Substitutions in a nanobody against an FeS cluster biogenesis domain-containing protein

The target was a bacterial FeS cluster biogenesis domain-containing protein, possibly a single domain of it: MNLFEITDEAKNQIEKLLKKNPGKYAVSLAVNGGGCAGFKYEWGFADTKESIAGGDHIEDWQTGRFVVDEVSMMYIAGTKIDFVEETFGSQFEISNPNSKASCGCGESFGV

The starting nanobody, numbered sequentially along its chain, was: QVQLVESGGGLVQAGGSLRLSCAASGRGYIIDMMGWFRQAPGKERDIVAAINIGSGNAYYADSVKGRFTISRDNAKNTVYLQMNSLKPEDTAVYYCNAAYTDIRTGRLSNSWGQGTQVTVSS

Here is the predicted structure of the unmutated complex.
């Protein structure tokens, strides 16, 4: 059961990232302090299934896997995770109602 | 670290109501979010509701939306989960969680309560 939304566009991008990185088990999202509006979104990978803690949230839709650690789940409650393609580039976009500023910049790893 | 004290669980008939309370304490931390998780026997622990302590914005799992209300009393550092129209499927151990920032380091962490049993009989 899920307090946040991942769009089909974001799922498709996660699938592409995993295909380009076949040694990685899942795409990960972590929320840390110190970023825009006091939070920083850090995208990455879980290298193996064993690296995922038992309390972590896993979305597995067969062709892709996405993981969020238990602490970060509290901070992404109510968010929408999208992937947006625009004239000047593409990126994951996180609409987080818990942020103090309207930070429309979702960070993309490796971009 | 942040300490959490829960109360309010018990046995109730289907259709009934319960109110859970969770009081937070600790120095050197800013509490960002508080919420409730639940774990039924043989199931993973799932988030039920969360509230932003600063803004008062509340978020709910679909399975409880419209029946449960999370609220805060910042003067008492306490959150409440009002559970109405309870169903047998709501039977679980309910855990309070606080997500907080260490003022000195900026590091984010959770603290958990000990859990309180909610049993809804048919």
């Amino acid at each position: 059961m899920n307090l946040f939304e991942i769009t089909d566009e974001a799922k498709n991008q996660i699938e592409k990232l995993l295909k380009k990185n076949p040694g990685k088990y899942a795409v990960s999202l972590a929320v840390n302090g110190g970023g825009c509006a006091g939070f920083k979104y850090e995208w990455g990978f879980a290298d193996t299934k064993e690296s995922i803690a038992g309390g972590d949230h896993i979305e597995d839709w067969q062709t892709g896997r996405f993981v969020v650690d238990e602490v970060s789940m509290m901070y992404i409650a109510g968010t929408k995770i999208d992937f947006v393609e625009e004239t000047f580039g593409s990126q994951f976009e996180i609409s987080n109602p818990n942020s103090k500023a309207s930070c429309g910049c979702g960070e993309s790893f490796g971009v | 670290q942040v300490q959490l004290v829960e109360s309010g669980g018990g046995l109730v008939q289907a259709g009934g109501s319960l109110r859970l309370s969770c009081a937070a304490s600790g120095r050197g931390y800013i509490i960002d979010m508080m919420g409730w998780f639940r774990q039924a026997p043989g199931k993973e622990r799932d988030i039920v509701a969360a509230i932003n302590i600063g803004s008062g914005n509340a978020y709910y799992a679909d399975s409880v939306k419209g029946r449960f209300t999370i609220s805060r009393d910042n003067a008492k550092n306490t959150v409440y989960l009002q559970m109405n129209s309870l169903k047998p499927e709501d039977t679980a151990v309910y855990y309070c969680n606080a997500a907080y920032t260490d003022i000195r380091t900026g590091r984010l962490s959770n603290s958990w309560g000990q859990g309180t049993q909610v049993t809804v009989s048919s």

Every structure and every statement about binding here came from computation, not measurement.

1. L108M, in CDR3, left predicted affinity essentially unchanged. The binder's Leu108 had rested against target Val31, Asn32 and Gly33, on a strand, and against Tyr75, on a helix. Methionine gave up Val31 but reached Phe39, so a flexible nonpolar chain of similar size appeared to fill the site equally well. The starting design remained the running best.

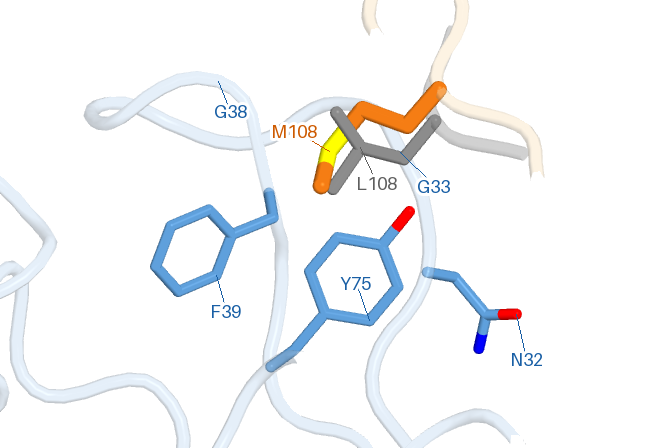
L108M beside target Asn32, Gly33, Phe39 and Tyr75, with the old binder overlaid on the new pose, the old side chain gray, the new one orange and target residues blue. Here and below, any dashes link polar atoms that lie close in one sampled model; only those that persist from model to model count as bonds in the text.

2. The CDR3 mutant N110S scored level with the running best and was not kept. Asn110 had lain against target Val71, whereas the shorter serine only grazed Val71 and Glu70. The salt bridge from binder Arg45 to target Glu70 also disappeared, which suggested that neither contact was essential.

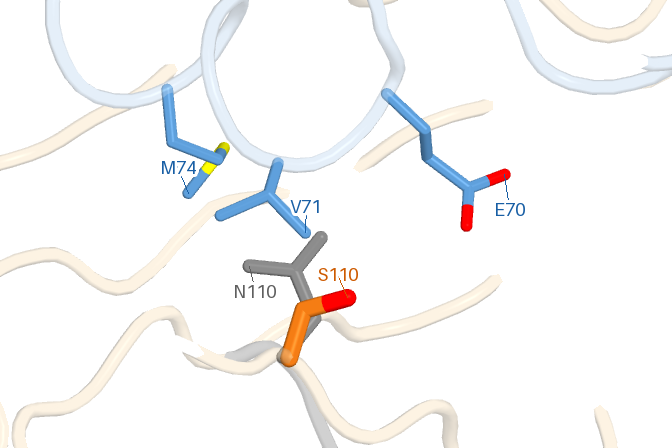
N110S with target Glu70, Val71 and Met74.

3. With L108S, predicted affinity fell sharply. Leucine had spanned the target's Val31 to Gly33 stretch and Tyr75, but the serine mutant could not be placed reliably on the target. A small polar side chain probably left uncovered a surface that leucine and methionine had both shielded from water.

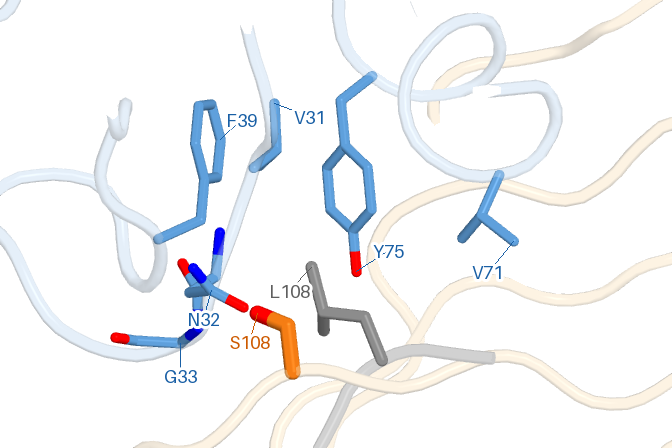
L108S with target Val31, Asn32, Gly33, Phe39 and Tyr75.

4. N52T, in CDR2, was expected to be a stronger binder and became the running best. Asn52 had only brushed Asn98 in a target loop, while threonine settled against it. Binder Asp32, Phe37 and Ala50 also gained contacts with target Phe39, Met73 and Met74, respectively, although the Arg45 salt bridge was lost. The compact, branched threonine may have let the whole binding face sit more snugly.

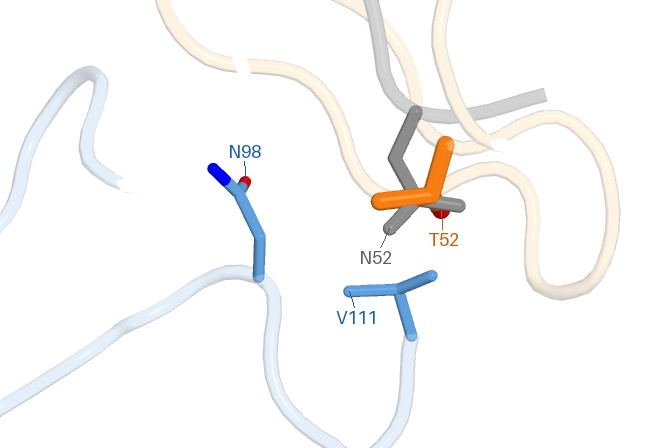
N52T with target Asn98 and Val111.

5. Y59S, also in CDR2, scored below the running best. The binder's tyrosine had covered Ala77 and Gly78 in a target loop and hydrogen-bonded to the backbone of target Asn2. Serine made only glancing contacts, and the backbone hydrogen bond from binder Tyr100 to target Tyr75 was lost as well. Serine seemed to offer too little surface to rest on this loop.

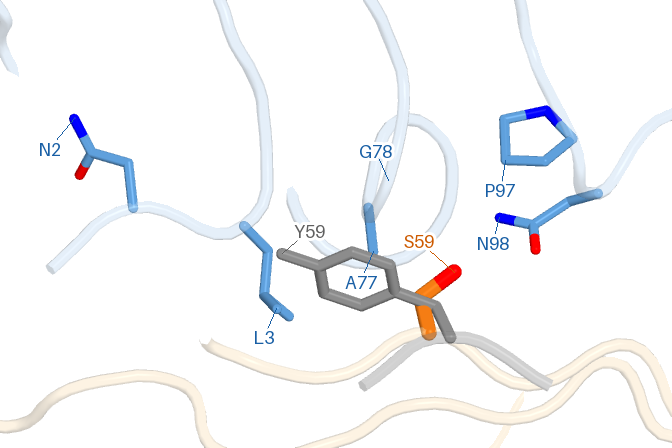
Y59S with target Asn2, Leu3, Ala77, Gly78 and Asn98.

6. The calculation favored G106H, which joined N52T in the running best. At this CDR3 position, glycine and histidine alike had only a marginal contact with target Gly33, so the contacts did not explain the gain. Replacing glycine restricts a backbone and might have steadied the loop, but that remained conjecture.

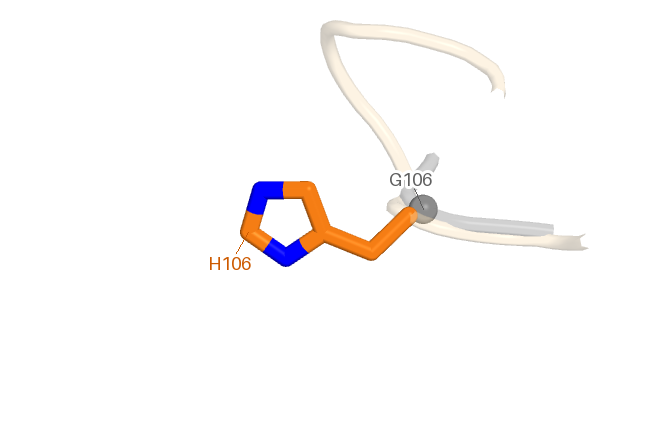
G106H, with no target residue near enough to be drawn.

7. T52L was expected to be a much weaker binder. Threonine had sat against target Asn98, whereas leucine found no consistent partner. The contacts of binder Phe37 with target Met73 and of binder Ala50 with target Met74 vanished, as did the hydrogen bond from binder Tyr59. The larger, wholly nonpolar side chain probably fitted poorly here and disturbed the seating that threonine had allowed.

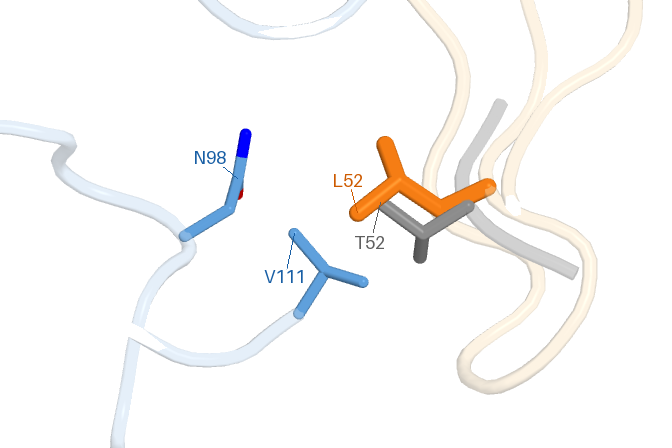
T52L with target Asn98 and Val111.

8. Predicted affinity dropped steeply with L108Y. In the running best, leucine touched target Val31, Asn32, Gly33, Phe39 and Tyr75; tyrosine kept only the two aromatic partners. The nanobody shifted, pulling its Asp32 and Met33 out of their close fit against target Tyr75. New framework contacts, including a restored salt bridge from binder Arg45 to target Glu70, did not compensate. The rigid ring was apparently too bulky for the site.

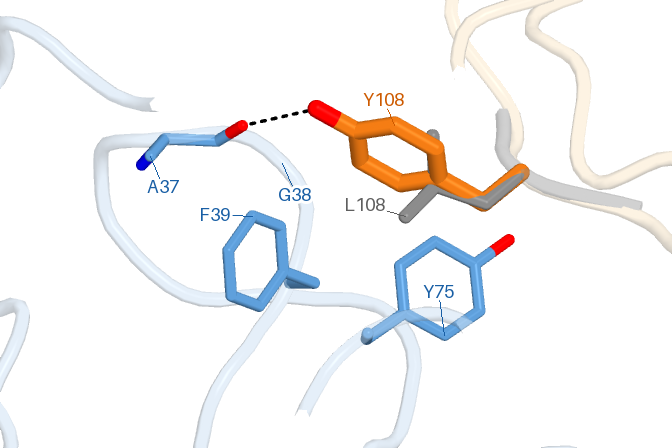
L108Y with target Ala37, Gly38, Phe39 and Tyr75, the old binder overlaid on the new pose.

9. D32E, in CDR1, scored far below the running best. The binder's Asp32 had nestled against target Phe39 and Tyr75 and formed a hydrogen bond to the latter. With glutamate, the predicted binding arrangement became uncertain. Because the charge was unchanged, the extra methylene was the likely problem, carrying the carboxylate beyond its bonding position.

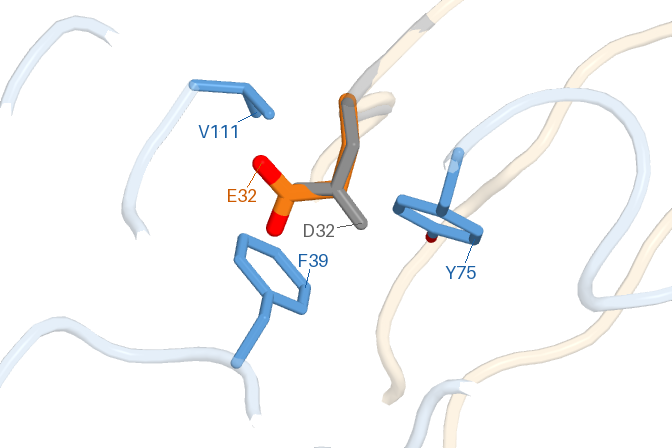
D32E with target Phe39, Tyr75 and Val111, the mutant overlaid on the earlier pose.

10. Y59V made no appreciable difference to predicted affinity, and tyrosine was retained. Valine lost the hydrogen bond to the target's Asn2 backbone but still covered Ala77 and Gly78; elsewhere, binder Asn110 fitted less closely against target Glu70. Taken with the serine mutant, this suggested that nonpolar contact with the loop mattered more than the hydrogen bond or an aromatic ring.

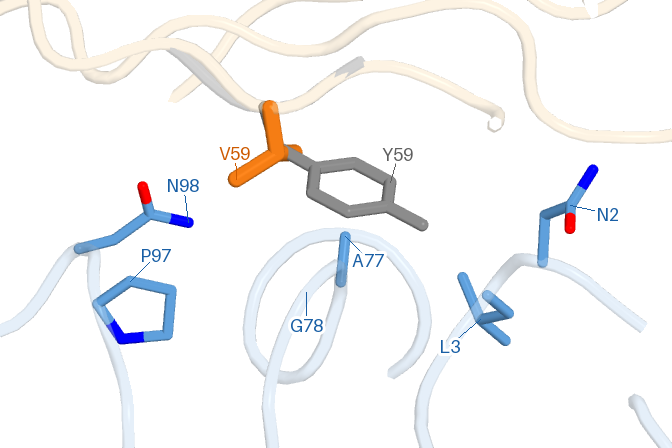
Y59V with target Asn2, Leu3, Ala77 and Gly78.

11. The CDR2 substitution N57T was strongly disfavored by the calculation. Asn57 had been only in light contact with target Pro97 and Asn98, yet the mutant had no dependable placement on the target. Such slight contacts could not account for the loss. Asparagine may instead have supported a CDR2 shape that threonine did not.

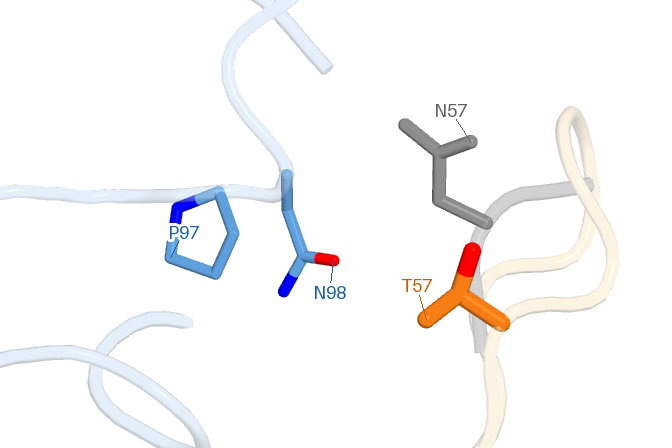
N57T with target Pro97 and Asn98.

12. Predicted affinity fell with Y100M in CDR3. The backbone of binder Tyr100 had hydrogen-bonded to target Tyr75, which methionine scarcely reached. Binder Thr52 also traded target Asn98 for Val111, and binder Asn110 lost its hydrogen bond to target Glu70. Since methionine has the same backbone groups, the tyrosine ring probably acted indirectly, holding the loop where the bond could form.

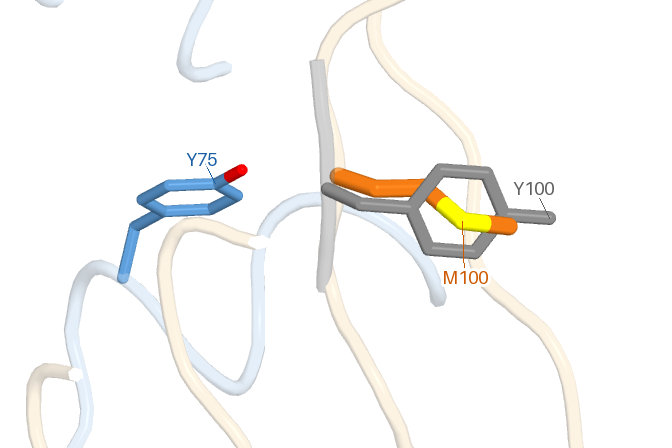
Y100M with target Tyr75.

13. For D32L, the calculation pointed to a much weaker binder. Aspartate's contacts with target Phe39 and Tyr75 gave way to a complex that could not be modelled with confidence. Leucine branches at the same point as aspartate and might seem suited to aromatic neighbors, but it cannot accept a hydrogen bond. The site evidently needed more than a similar shape.

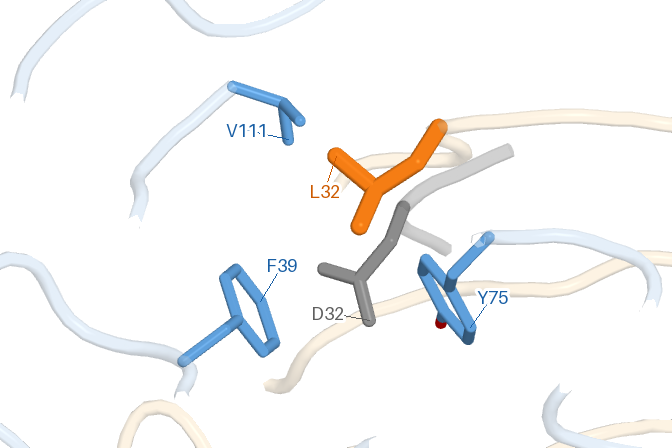
D32L with target Phe39, Tyr75 and Val111.

14. N110W brought a large fall in predicted affinity. In the running best, Asn110 lay against Glu70 and Val71 of the target helix and hydrogen-bonded to Glu70. The tryptophan mutant had no clearly defined position on the target. As serine had been tolerated earlier, crowding by the large indole was a likelier cause than the loss of asparagine's contacts.

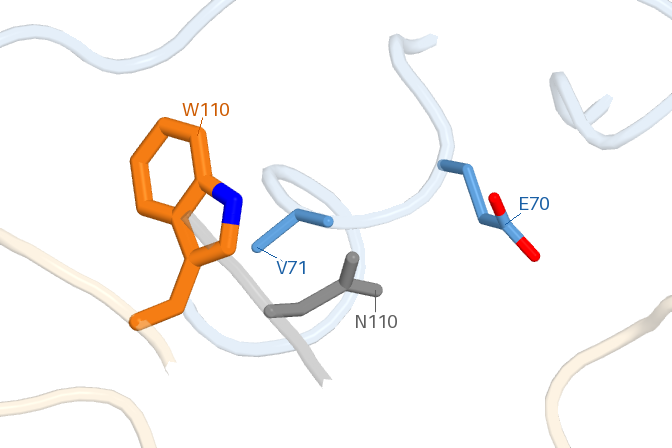
N110W with target Glu70 and Val71.

15. L108F also scored far below the running best. Leucine's fit among target Val31, Asn32, Gly33, Phe39 and Tyr75 was lost, and no trustworthy arrangement replaced it. Phenylalanine lacks tyrosine's hydroxyl, so the ring itself was probably the obstacle in both mutants. The site appeared to need a medium-sized, nonaromatic hydrophobic chain.

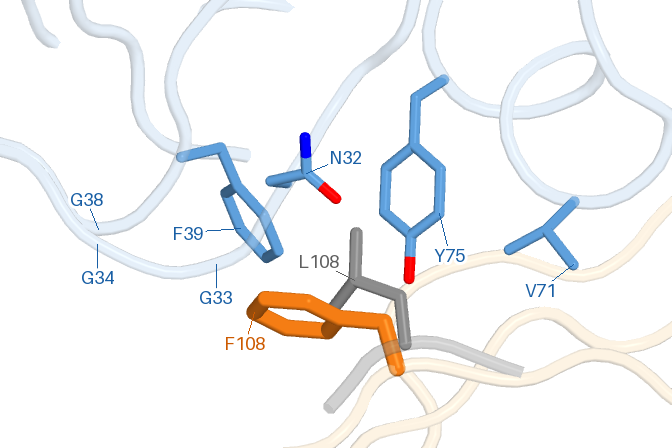
L108F with target Asn32, Gly33, Phe39 and Tyr75, the mutant overlaid on the earlier pose.

16. The calculation heavily disfavored D32Q. Glutamine could in principle have hydrogen-bonded to target Tyr75 as aspartate had, but the prediction did not settle on a credible complex. Like glutamate, it is one carbon longer than aspartate. Together, the three replacements implied that the site beside target Phe39 and Tyr75 required both short reach and a polar tip.

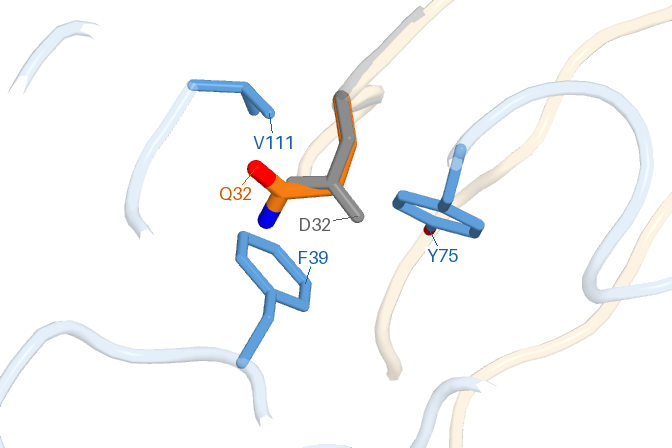
D32Q with target Phe39, Tyr75 and Val111, the mutant overlaid on the earlier pose.

17. With S55E in CDR2, predicted affinity rose, and the mutant became the running best. Serine had merely skimmed target Val111, whereas the longer glutamate lay against Lys100 on a target strand. Opposite charges plausibly helped, although the model showed side-chain contact without a defined salt bridge.

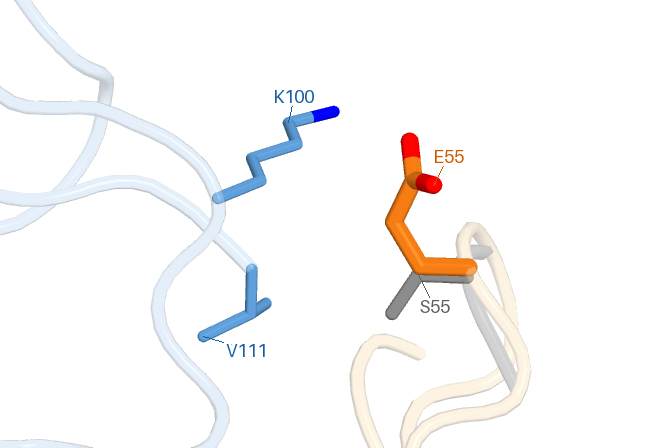
S55E with target Lys100 and Val111.

18. N97D, in CDR3, was expected to be a far weaker binder. The binder's Asn97 had pressed against target Met74, and aspartate largely withdrew from it. Binder Asn110 and Trp112 also lost their close fit against target Glu70 and Met73, respectively. The two side chains are nearly identical in shape, so the likely cost was placing a negative charge beside a nonpolar methionine and near the acidic Glu70.

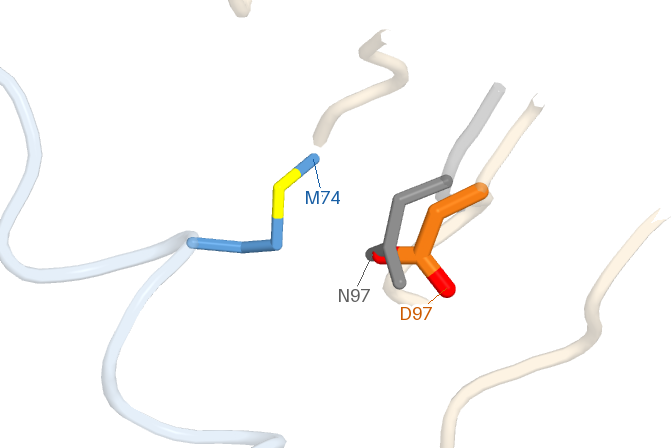
N97D with target Met74.

The best design overall carried N52T+S55E+G106H. It scored far above the starting nanobody, although its predicted interface was only moderately confident. Its sequence was: QVQLVESGGGLVQAGGSLRLSCAASGRGYIIDMMGWFRQAPGKERDIVAAITIGEGNAYYADSVKGRFTISRDNAKNTVYLQMNSLKPEDTAVYYCNAAYTDIRTHRLSNSWGQGTQVTVSS

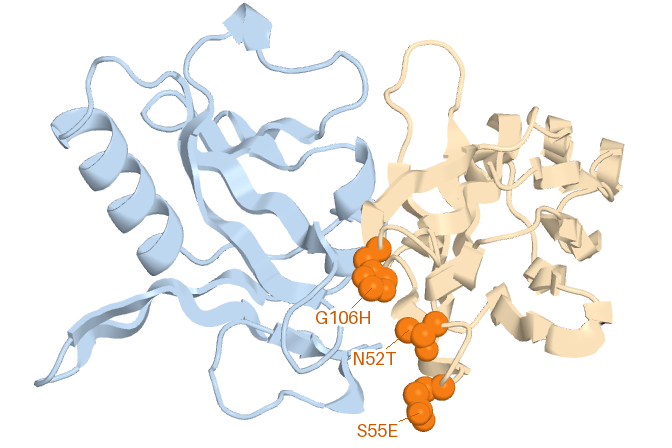
The whole final complex, with the target pale blue, the binder pale orange and the side chains that differ from the start as orange spheres.

The predictions favored a binder that closely covered the target's helical residues from Glu70 to Tyr75. Target Met74 was surrounded by binder Met33, Phe37, Ala50, Asn97 and Ala99, a mostly nonpolar group in which a negative charge at position 97 was disfavored. Around target Tyr75, the calculation preferred the short, polar aspartate at binder position 32, leucine or methionine at 108, and tyrosine over methionine at 100. Position 110, beside target Glu70 and Val71, accepted the small polar side chains of asparagine and serine.

Toward the edges, the predictions favored a compact threonine at binder position 52 against target Asn98, glutamate at 55 against target Lys100, and enough nonpolar surface at 59, from tyrosine or valine, to cover target Ala77 and Gly78. They also preferred asparagine at 57 and histidine at 106, for reasons the contacts did not reveal. The changes to avoid were a longer or nonpolar side chain at 32, leucine at 52, threonine at 57, serine at 59 or 108, aspartate at 97, and aromatic bulk at 108 or 110. Overall, the calculation favored preserving the close fit around target Met74 and Tyr75 while refining the loops around it.